The target is a DUF2977 domain-containing protein from Limosilactobacillus.

Target sequence: MKIVHVMTESGAIKADKEVADDYQLQANESFTLPAIPAYTLDYQPIKLDINAADPEQMMLSQLVLQQAQFQASQQKLNSQLALQLAQLTVKGAK

Starting minibinder: SPKEKLNRQLFRIILSFVKESIKMYTKIAKKLSPKAAKEVKKLVNQLKKLKKKLEKAGTKGLLEHMMELMEISKQLYETEREDLEKQIKEAN

Here is the predicted structure of the unmutated complex.
């Protein structure tokens, strides 16, 4: 099983999904994140099958989803700062 | 069983978080100030140890390992952000 990043045509990440090891990537899909990841407003984290989950599995599933959304928001924020810095250093290269 | 299937899925996802974080922050450390890069490299080494724990334990202790990942991940993003904000301020 592998994780696939599903992207819009502009390259923003709109969903993550788990696939089989032999899965063939479709258009606008990647096994790796871009250097500057951007996420859509409606980003969909990996879906978990929690139908038979016990209480510890429910907590762990919630933490996994929480971590995915945390990473998406933090990567977006820090990537925007890194881009801002890069633009400032180009202007200041004088 | 459905519970075992869910545990294997959670293990794979947690391990993927760890692997991607190691890859990403190894690269990011090269773009940070020396002090922040040192802290990020220390945190990446903690992720590498966590990766080994996950690979050895499998689905055992996933909650403990997930909580360890969350703490290291929080510190990585905070260290990077604080350094970027400082560099932006110094560049203005």
């Amino acid at each position: 099983m592998k994780i696939v990043h599903v992207m819009t045509e502009s390259g923003a990440i709109k969903a993550d999904k788990e696939v089989a090891d032999d899965y063939q990537l479709q258009a606008n899909e990647s096994f790796t994140l871009p250097a500057i990841p951007a996420y859509t407003l409606d980003y969909q984290p990996i879906k978990l099958d929690i139908n038979a989950a016990d209480p510890e599995q429910m907590m762990l599933s919630q933490l996994v989803l929480q971590q995915a959304q945390f990473q998406a928001s933090q990567q977006k924020l820090n990537s925007q700062l890194a881009l801002q810095l890069a633009q400032l250093t180009v202007k200041g290269a004088k | 069983s459905p519970k075992e299937k869910l545990n294997r899925q959670l293990f794979r996802i947690i391990l993927s978080f760890v692997k991607e974080s190691i890859k990403m922050y190894t690269k990011i450390a090269k773009k940070l100030s020396p002090k922040a890069a040192k802290e990020v490299k220390k945190l990446v080494n903690q992720l590498k140890k966590l990766k080994k724990k996950l690979e050895k334990a499998g689905t055992k202790g996933l909650l403990e390992h997930m909580m360890e990942l969350m703490e290291i991940s929080k510190q990585l993003y905070e260290t990077e952000r604080e350094d970027l904000e400082k560099q932006i301020k110094e560049a203005n």

Every structure and binding outcome here comes from prediction, and none has been measured.

Binder Leu10 rests on target Leu48, Leu60 and Val64, Ser73 hydrogen-bonds to target Gln67, and Ile88 meets target Leu81, Gln84, Leu85 and Leu88. Should L10R, S73R and I88V go into affinity maturation?

No; they are predicted to undermine binding. The binder shifts, with Arg10 hydrogen-bonding to target Gln57 and Ser61, and Arg73 to target Gln67 and Gln71. These bonds probably cannot repay the nonpolar packing lost by Arg10 and the shorter Val88.

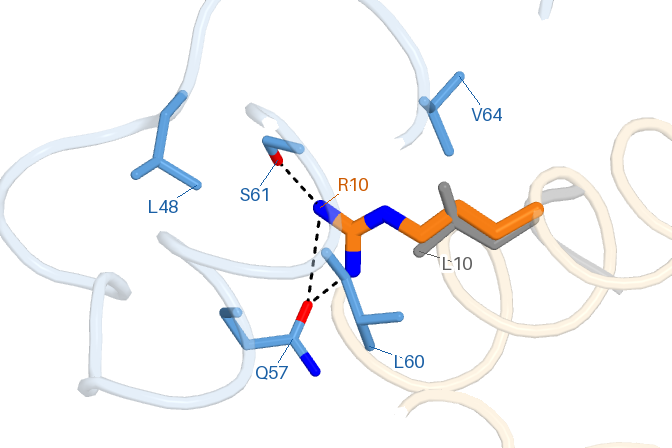
L10R (old side chain gray, new orange) with target Leu48, Gln57, Leu60, Ser61 and Val64 (blue), the old binder overlaid on the new pose. Each close-up shows one of several predicted models, with close polar atoms joined by dashes; the text counts only contacts that most of the models share.

Binder Lys3 touches target Gln57 and bonds to it through the backbone, while Glu85 and Ala91 meet target Leu81 and Leu88. Does the K3Y, E85D, A91K variant outperform the incumbent, the best design so far?

No, it is predicted to underperform badly. No reliable complex emerges, so contacts cannot explain the loss.

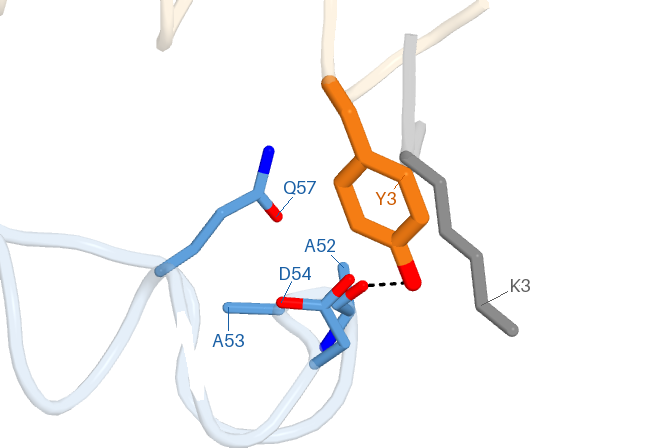
K3Y beside target Ala52, Ala53, Asp54 and Gln57.

Binder Leu10, Phe17 and Met66 surround target Val64, with Phe17 also covering target Gln67 and Ala68. Do L10F, F17W and M66L hurt binding?

No, predicted binding is essentially unchanged, and the incumbent stays. Phe10 reaches target Ile46, Gln57 and Ser61, and Trp17 hydrogen-bonds to target Tyr39, but Leu66 loses target Gln67. Gains and losses may cancel.

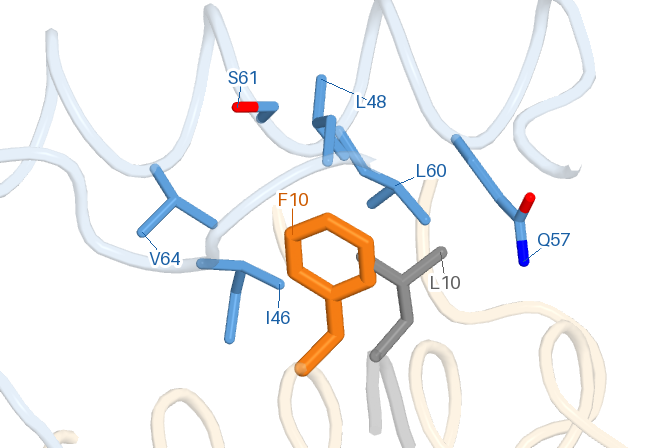
L10F among target Ile46, Leu48, Gln57, Leu60, Ser61 and Val64.

Binder Asn7 hydrogen-bonds to target Gln57, Leu10 occupies the target's Leu60 and Val64 patch, and Tyr77 lies along target Phe70, Gln71, Gln74 and Gln75. Following N7L, L10R and Y77Q, how does the binder compare with the incumbent?

It is expected to bind far worse and cannot be placed with confidence. Losing a hydrogen-bonding amide, charging a nonpolar patch and removing a ring could each contribute.

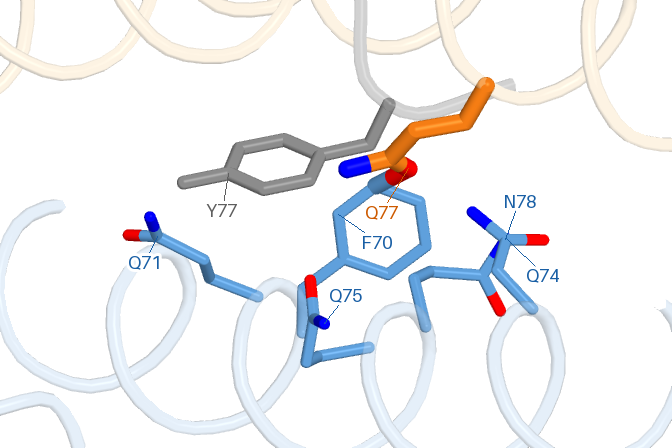
Y77Q with target Phe70, Gln71, Gln74, Gln75 and Asn78.

Binder Met66 contacts target Leu60, Leu63, Val64 and Gln67, while Leu84 and Glu85 share target Leu81. Should M66W, L84W and E85L go into affinity maturation?

They are optional; predicted binding seems unaffected, and they are not kept. Trp84 adds target Leu85, Trp66 gives up target Val64, and binder Leu85 still meets target Leu81. Extra bulk here apparently buys little.

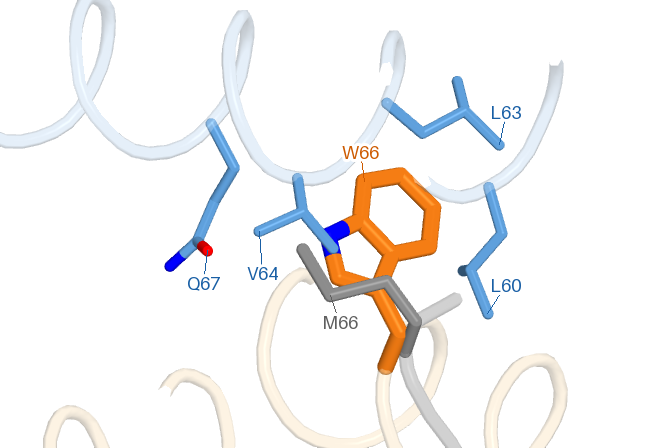
M66W against target Leu60, Leu63, Val64 and Gln67.

Binder Leu10 and Phe17 flank target Val64, and Tyr25 grazes target Asn78. Does the L10F, F17M, Y25W variant outperform the incumbent?

No, they are predicted to perform alike, so the incumbent remains. Phe10 adds target Gln57 and Ser61, Met17 keeps only target Gln67, and Trp25 finds no lasting partner. Better packing at binder position 10 may offset poorer packing at 17.

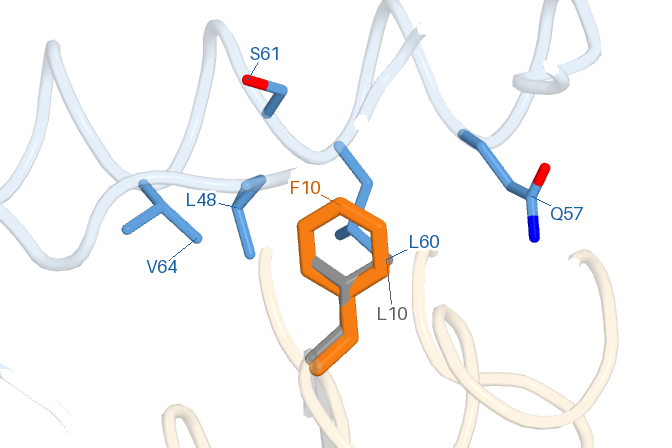
L10F with target Leu48, Gln57, Leu60, Ser61 and Val64.

Binder Ile14 leans on target Val64, Lys74 brushes target Phe70, and Arg81 hydrogen-bonds to target Gln74 while lying across target Leu77 and Leu81. Do I14T, K74L and R81L hurt binding?

Yes, predicted binding suffers greatly. None of the new side chains makes firm contact, and binder Tyr77 loses its hydrogen bond to target Gln75. The likely cause is a loosening along both contacting helices.

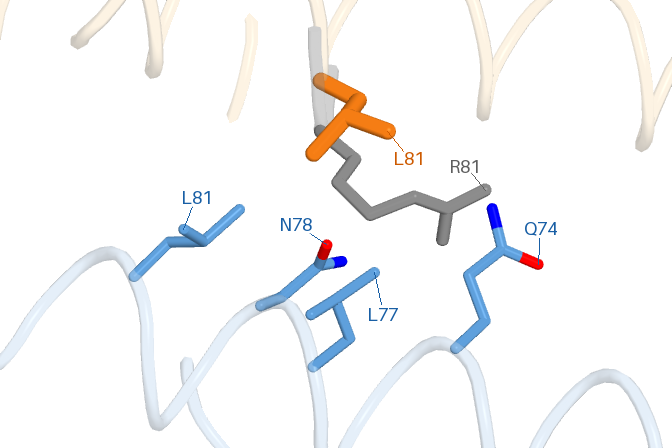
R81L near target Gln74, Leu77, Asn78 and Leu81.

In the binder's first helix, Lys3 meets target Gln57, while Leu10 and Ile14 cover target Val64. Following K3D, L10E and I14Y, how does binding compare with the incumbent's?

It is computed to be far worse, with no trustworthy pose. A carboxylate in the nonpolar patch is a plausible culprit, though this step does not isolate it.

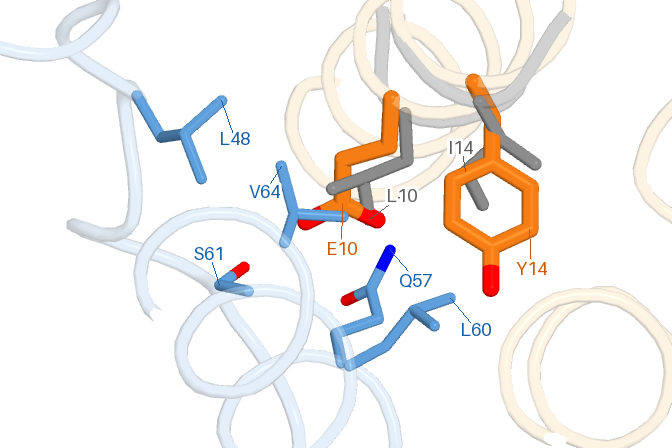
L10E and I14Y, overlaid on the earlier pose, with target Leu48, Gln57, Leu60, Ser61 and Val64.

Binder Met24 touches target Gln75, Met67 has no regular partner, and Arg81 bonds to target Gln74. Should M24K, M67L and R81A go into affinity maturation?

They are optional; modelled binding holds level, and they are left behind. Lys24 hydrogen-bonds to target Gln75 as binder Tyr77 loses that bond, while Leu67 and Ala81 only skim the target. Binder Arg81 therefore looks dispensable.

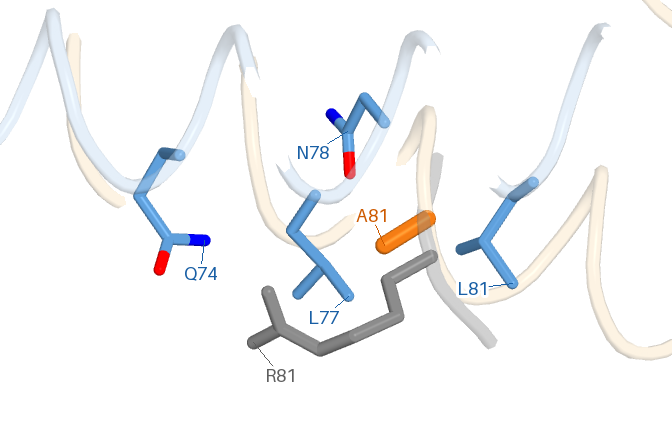
R81A near target Gln74, Leu77, Asn78 and Leu81.

Binder Gln9 hydrogen-bonds to target Glu18 and the backbone of target Lys47, Glu20 grazes target Phe31 to Leu33, and Arg81 reaches target Gln74. Does the Q9F, E20A, R81Y variant outperform the incumbent?

No, it underperforms in the prediction. The binder moves, setting Phe9 against target Ile3, His5, Asp16 and Ile46, while Ala20 and Tyr81 scarcely engage. The new packing may not make up for the lost hydrogen bonds.

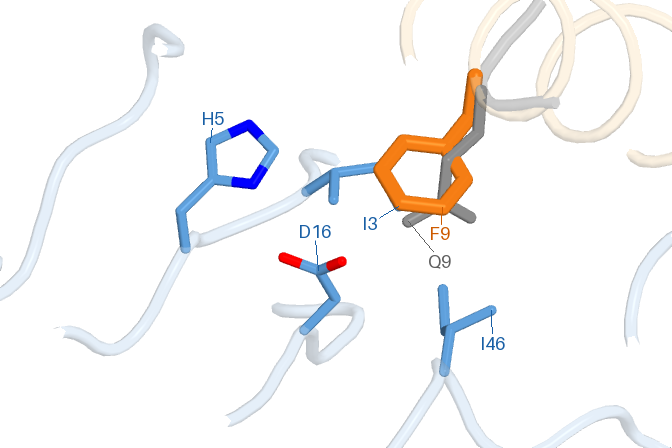
Q9F with target Ile3, His5, Asp16 and Ile46, the old binder overlaid on the new pose.

Binder Lys3 contacts target Gln57, binder Leu63 rests on target Met59, and Arg81 bonds to target Gln74. Do K3I, L63S and R81L hurt binding?

Yes, they are predicted to hurt it severely, leaving no dependable complex to inspect. Serine may be too small and polar to cover target Met59, but the other mutations could matter as much.

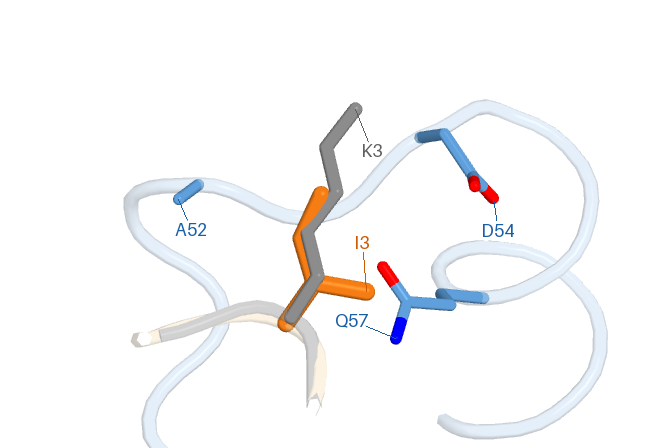
K3I, overlaid on the earlier pose, beside target Ala52, Asp54 and Gln57.

Binder Leu10 sits on target Leu48, Leu60 and Val64, Leu69 lacks a consistent contact, and Arg81 bonds to target Gln74. Following L10F, L69Y and R81S, how does the binder compare with the incumbent?

It is predicted to bind better, and all three mutations carry forward. Phe10 adds target Gln57 and Ser61, Ser81 hydrogen-bonds to target Asn78, and Tyr69 lies on target Gln67 while bonding to target Gln71. Tyrosine suits glutamines, offering both a flat face and a hydroxyl. Since earlier combinations with L10F only tied, Tyr69 may matter, though its share is not isolated.

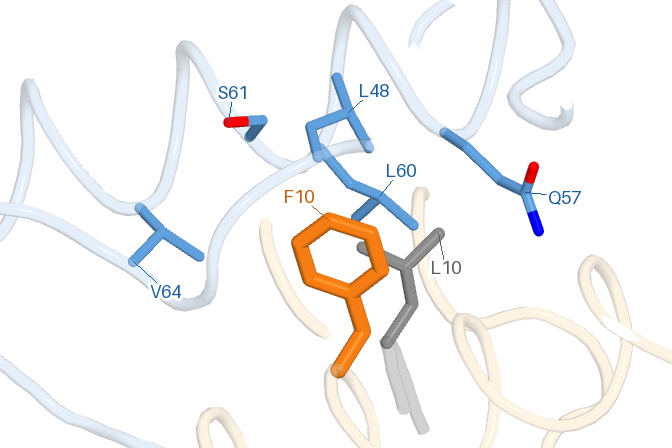
L10F among target Leu48, Gln57, Leu60, Ser61 and Val64.

Binder Lys3 bonds through its backbone to target Gln57, Lys74 rests on target Phe70, and Glu80 both touches and hydrogen-bonds to target Asn78. Should K3H, K74Y and E80D go into affinity maturation?

No; they seem to undermine modelled binding. His3 gains target Ala52 and Asp54, and Tyr74 keeps target Phe70, but the shorter Asp80 retains only its hydrogen bond. Binder Tyr77 also lets go of target Gln71 and Gln75, which may be the greater cost.

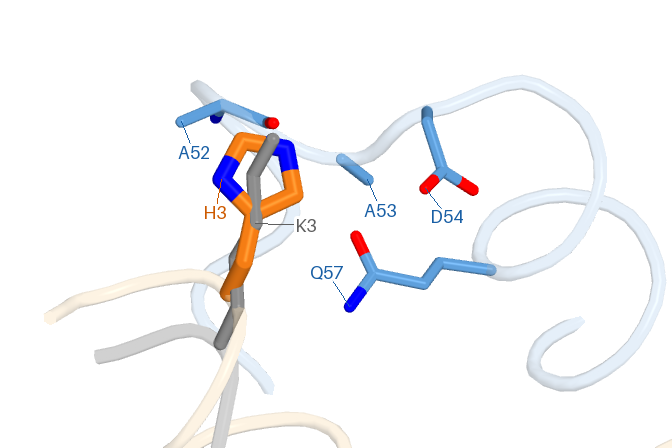
K3H beside target Ala52, Ala53, Asp54 and Gln57.

Binder Asn7 and Tyr77 hydrogen-bond to target Gln57 and Gln75 respectively, and Gln87 touches target Leu85. Does the N7S, Y77L, Q87V variant outperform the incumbent?

No, it is expected to underperform. Ser7 and Val87 preserve their contacts, whereas Leu77 no longer reaches target Gln75. That suggests the tyrosine's length and hydroxyl are useful.

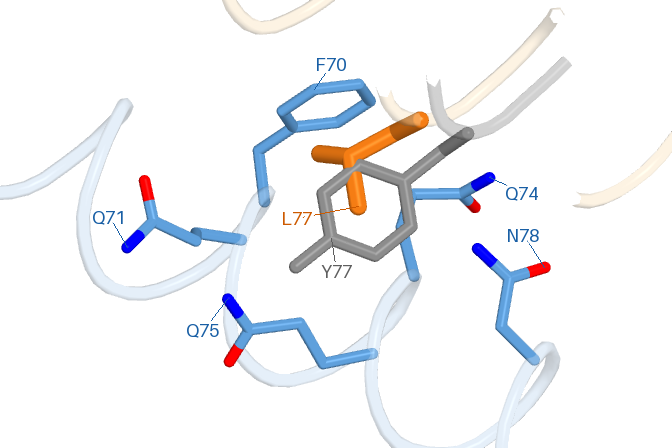
Y77L with target Phe70, Gln71, Gln74, Gln75 and Asn78.

Binder Ile13 nestles against target Ile46 and Val64, Ile14 now just brushes target Leu60, and Met24 meets target Gln75. Do I13R, I14M and M24A hurt binding?

Yes, predicted binding drops. Arg13 forms a salt bridge with target Asp16 but leaves target Val64, Met14 stays marginal, and Ala24 loses contact. The charge pair apparently does not replace the missing packing.

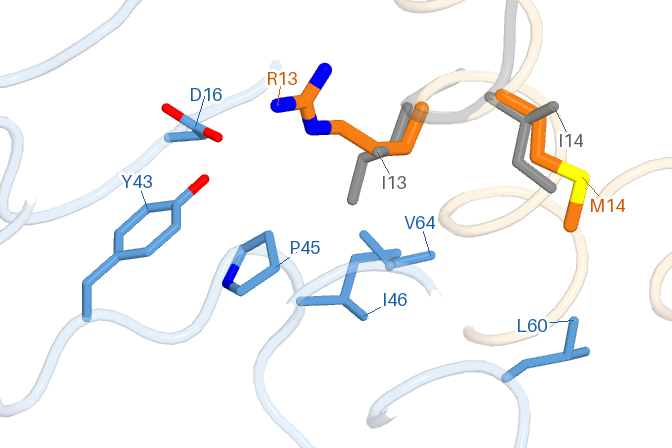
I13R and I14M with target Asp16, Tyr43, Pro45, Ile46, Leu60 and Val64.

Binder Arg8 has no stable contact, Phe17 now touches target Tyr39, Val64, Gln67, Ala68 and Gln71, and Lys74 meets target Phe70. Following R8M, F17W and K74A, how does the binder compare with the incumbent?

It is predicted to bind better and becomes the incumbent, keeping all three mutations. Trp17 hydrogen-bonds to the backbone of target Thr40 and adds target Leu41, Ala74 still meets target Phe70, and Met8 remains unengaged. Binder Lys3 gains a salt bridge with target Asp54, and Arg12 reaches target Ile36 and Pro37. The indole, with a donor that phenylalanine lacks, plausibly secures the target's loop, although F17W only tied in an earlier combination.

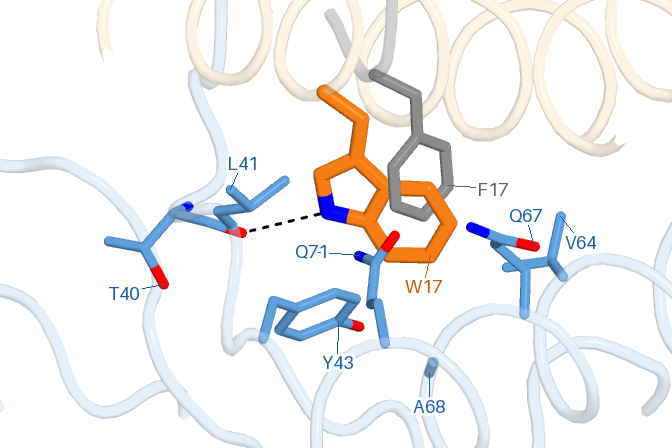
F17W among target Thr40, Leu41, Tyr43, Val64, Gln67, Ala68 and Gln71.

Binder Phe10 covers target Gln57, Leu60, Ser61 and Val64, Trp17 links the target's loop and helix, and Ser81 now only skims target Asn78 and Leu81. Should F10L, W17M and S81R go into affinity maturation?

No; they are expected to weaken binding. Leu10 and Met17 both lose target Val64, and binder Met17 and Arg12 give up loop contacts. Arg81 regains its bond to target Gln74, but that seems a poor exchange for the rings.

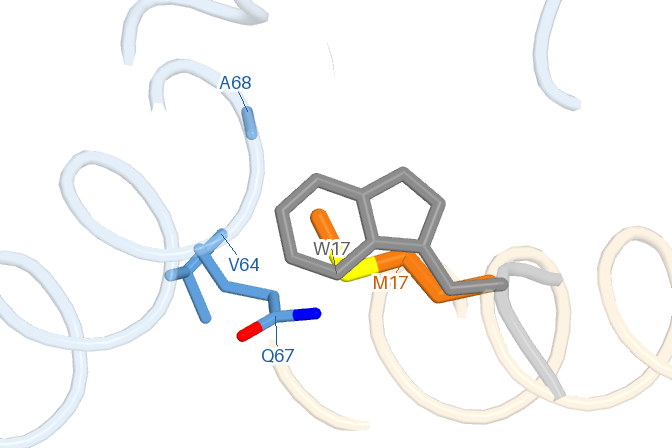
W17M with target Val64, Gln67 and Ala68, the old binder overlaid on the new pose.

Binder Trp17 bonds to the backbone of target Thr40, Leu62 sits on target Leu60, and Ser81 grazes target Asn78 and Leu81. Does the W17Y, L62F, S81I variant outperform the incumbent?

No, its predicted binding falls far short, and its placement is uncertain. Tyrosine may not reproduce the indole's bond, or Phe62 may crowd the interface, but no contacts are available to decide.

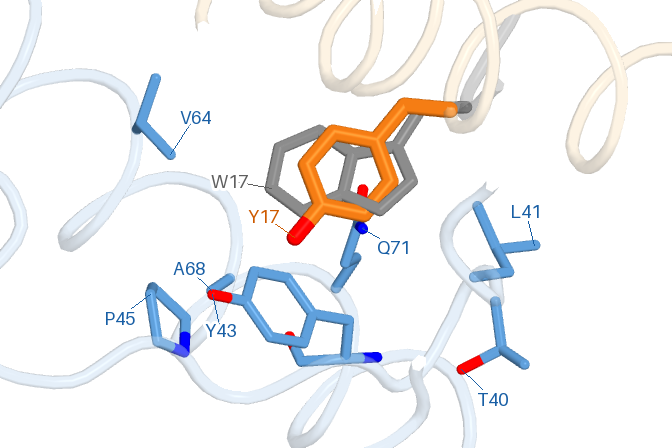
W17Y, overlaid on the earlier pose, with target Thr40, Leu41, Tyr43, Val64, Ala68 and Gln71.

Binder Lys3 pairs with target Asp54, Phe10 covers target Leu60 and Val64, and Tyr77 hydrogen-bonds to target Gln75. Do K3Q, F10K and Y77W hurt binding?

Yes, computed binding is far poorer, with no credible pose. As in earlier steps, a charge at binder position 10 accompanies a loss, though removing the salt bridge and the tyrosine hydroxyl may add to it.

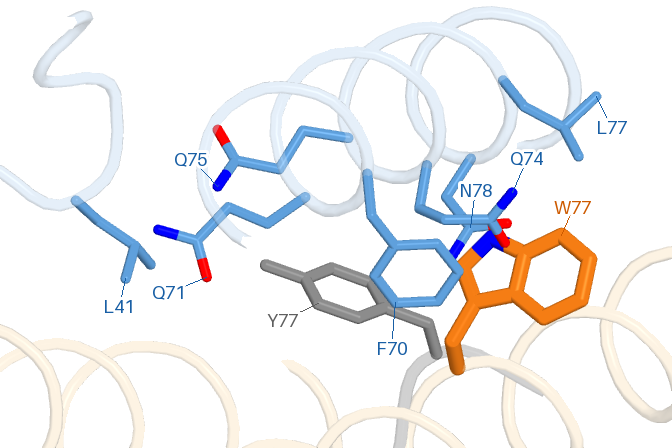
Y77W, overlaid on the earlier pose, with target Leu41, Phe70, Gln71, Gln74, Gln75 and Asn78.

The best design overall carries R8M, L10F, F17W, L69Y, K74A and R81S. It has a confidently modelled interface and is predicted to bind far better than the start.

Final sequence: SPKEKLNMQFFRIILSWVKESIKMYTKIAKKLSPKAAKEVKKLVNQLKKLKKKLEKAGTKGLLEHMMEYMEISAQLYETESEDLEKQIKEAN

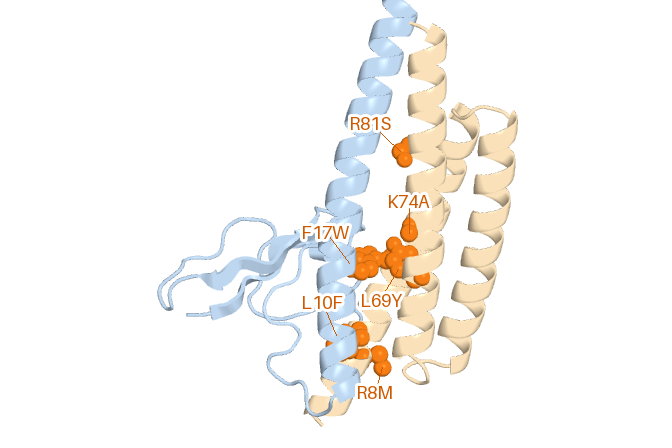
The whole final complex, with the target pale blue, the binder pale orange and the mutated side chains as orange spheres.

The predictions favor a binder whose first and third helices lay aromatic and aliphatic side chains along the target's leucine- and glutamine-rich helical surface. At the center, binder Phe10 covers target Leu60 and Val64, supported by nonpolar Ile13, Leu62 and Met66, while Trp17 also bonds to the loop at target Thr40. Tyrosines at binder positions 69 and 77 combine packing with hydrogen bonds to target Gln71 and Gln75. At one end, polar Lys3 and Asn7 hold target Asp54 and Gln57. At the other, Glu80 bonds to target Asn78, and Leu84 and Ile88 cover the target's leucines. Binder positions 74 and 81 can be small.

The predictions disfavor charge at binder positions 10 and 13, replacing Lys3 or Tyr77, and bulky hydrophobic or aromatic residues at 81. Because every step changes several residues together, these preferences are inferred from combinations, but trading established packing for a new polar bond repeatedly fails to pay.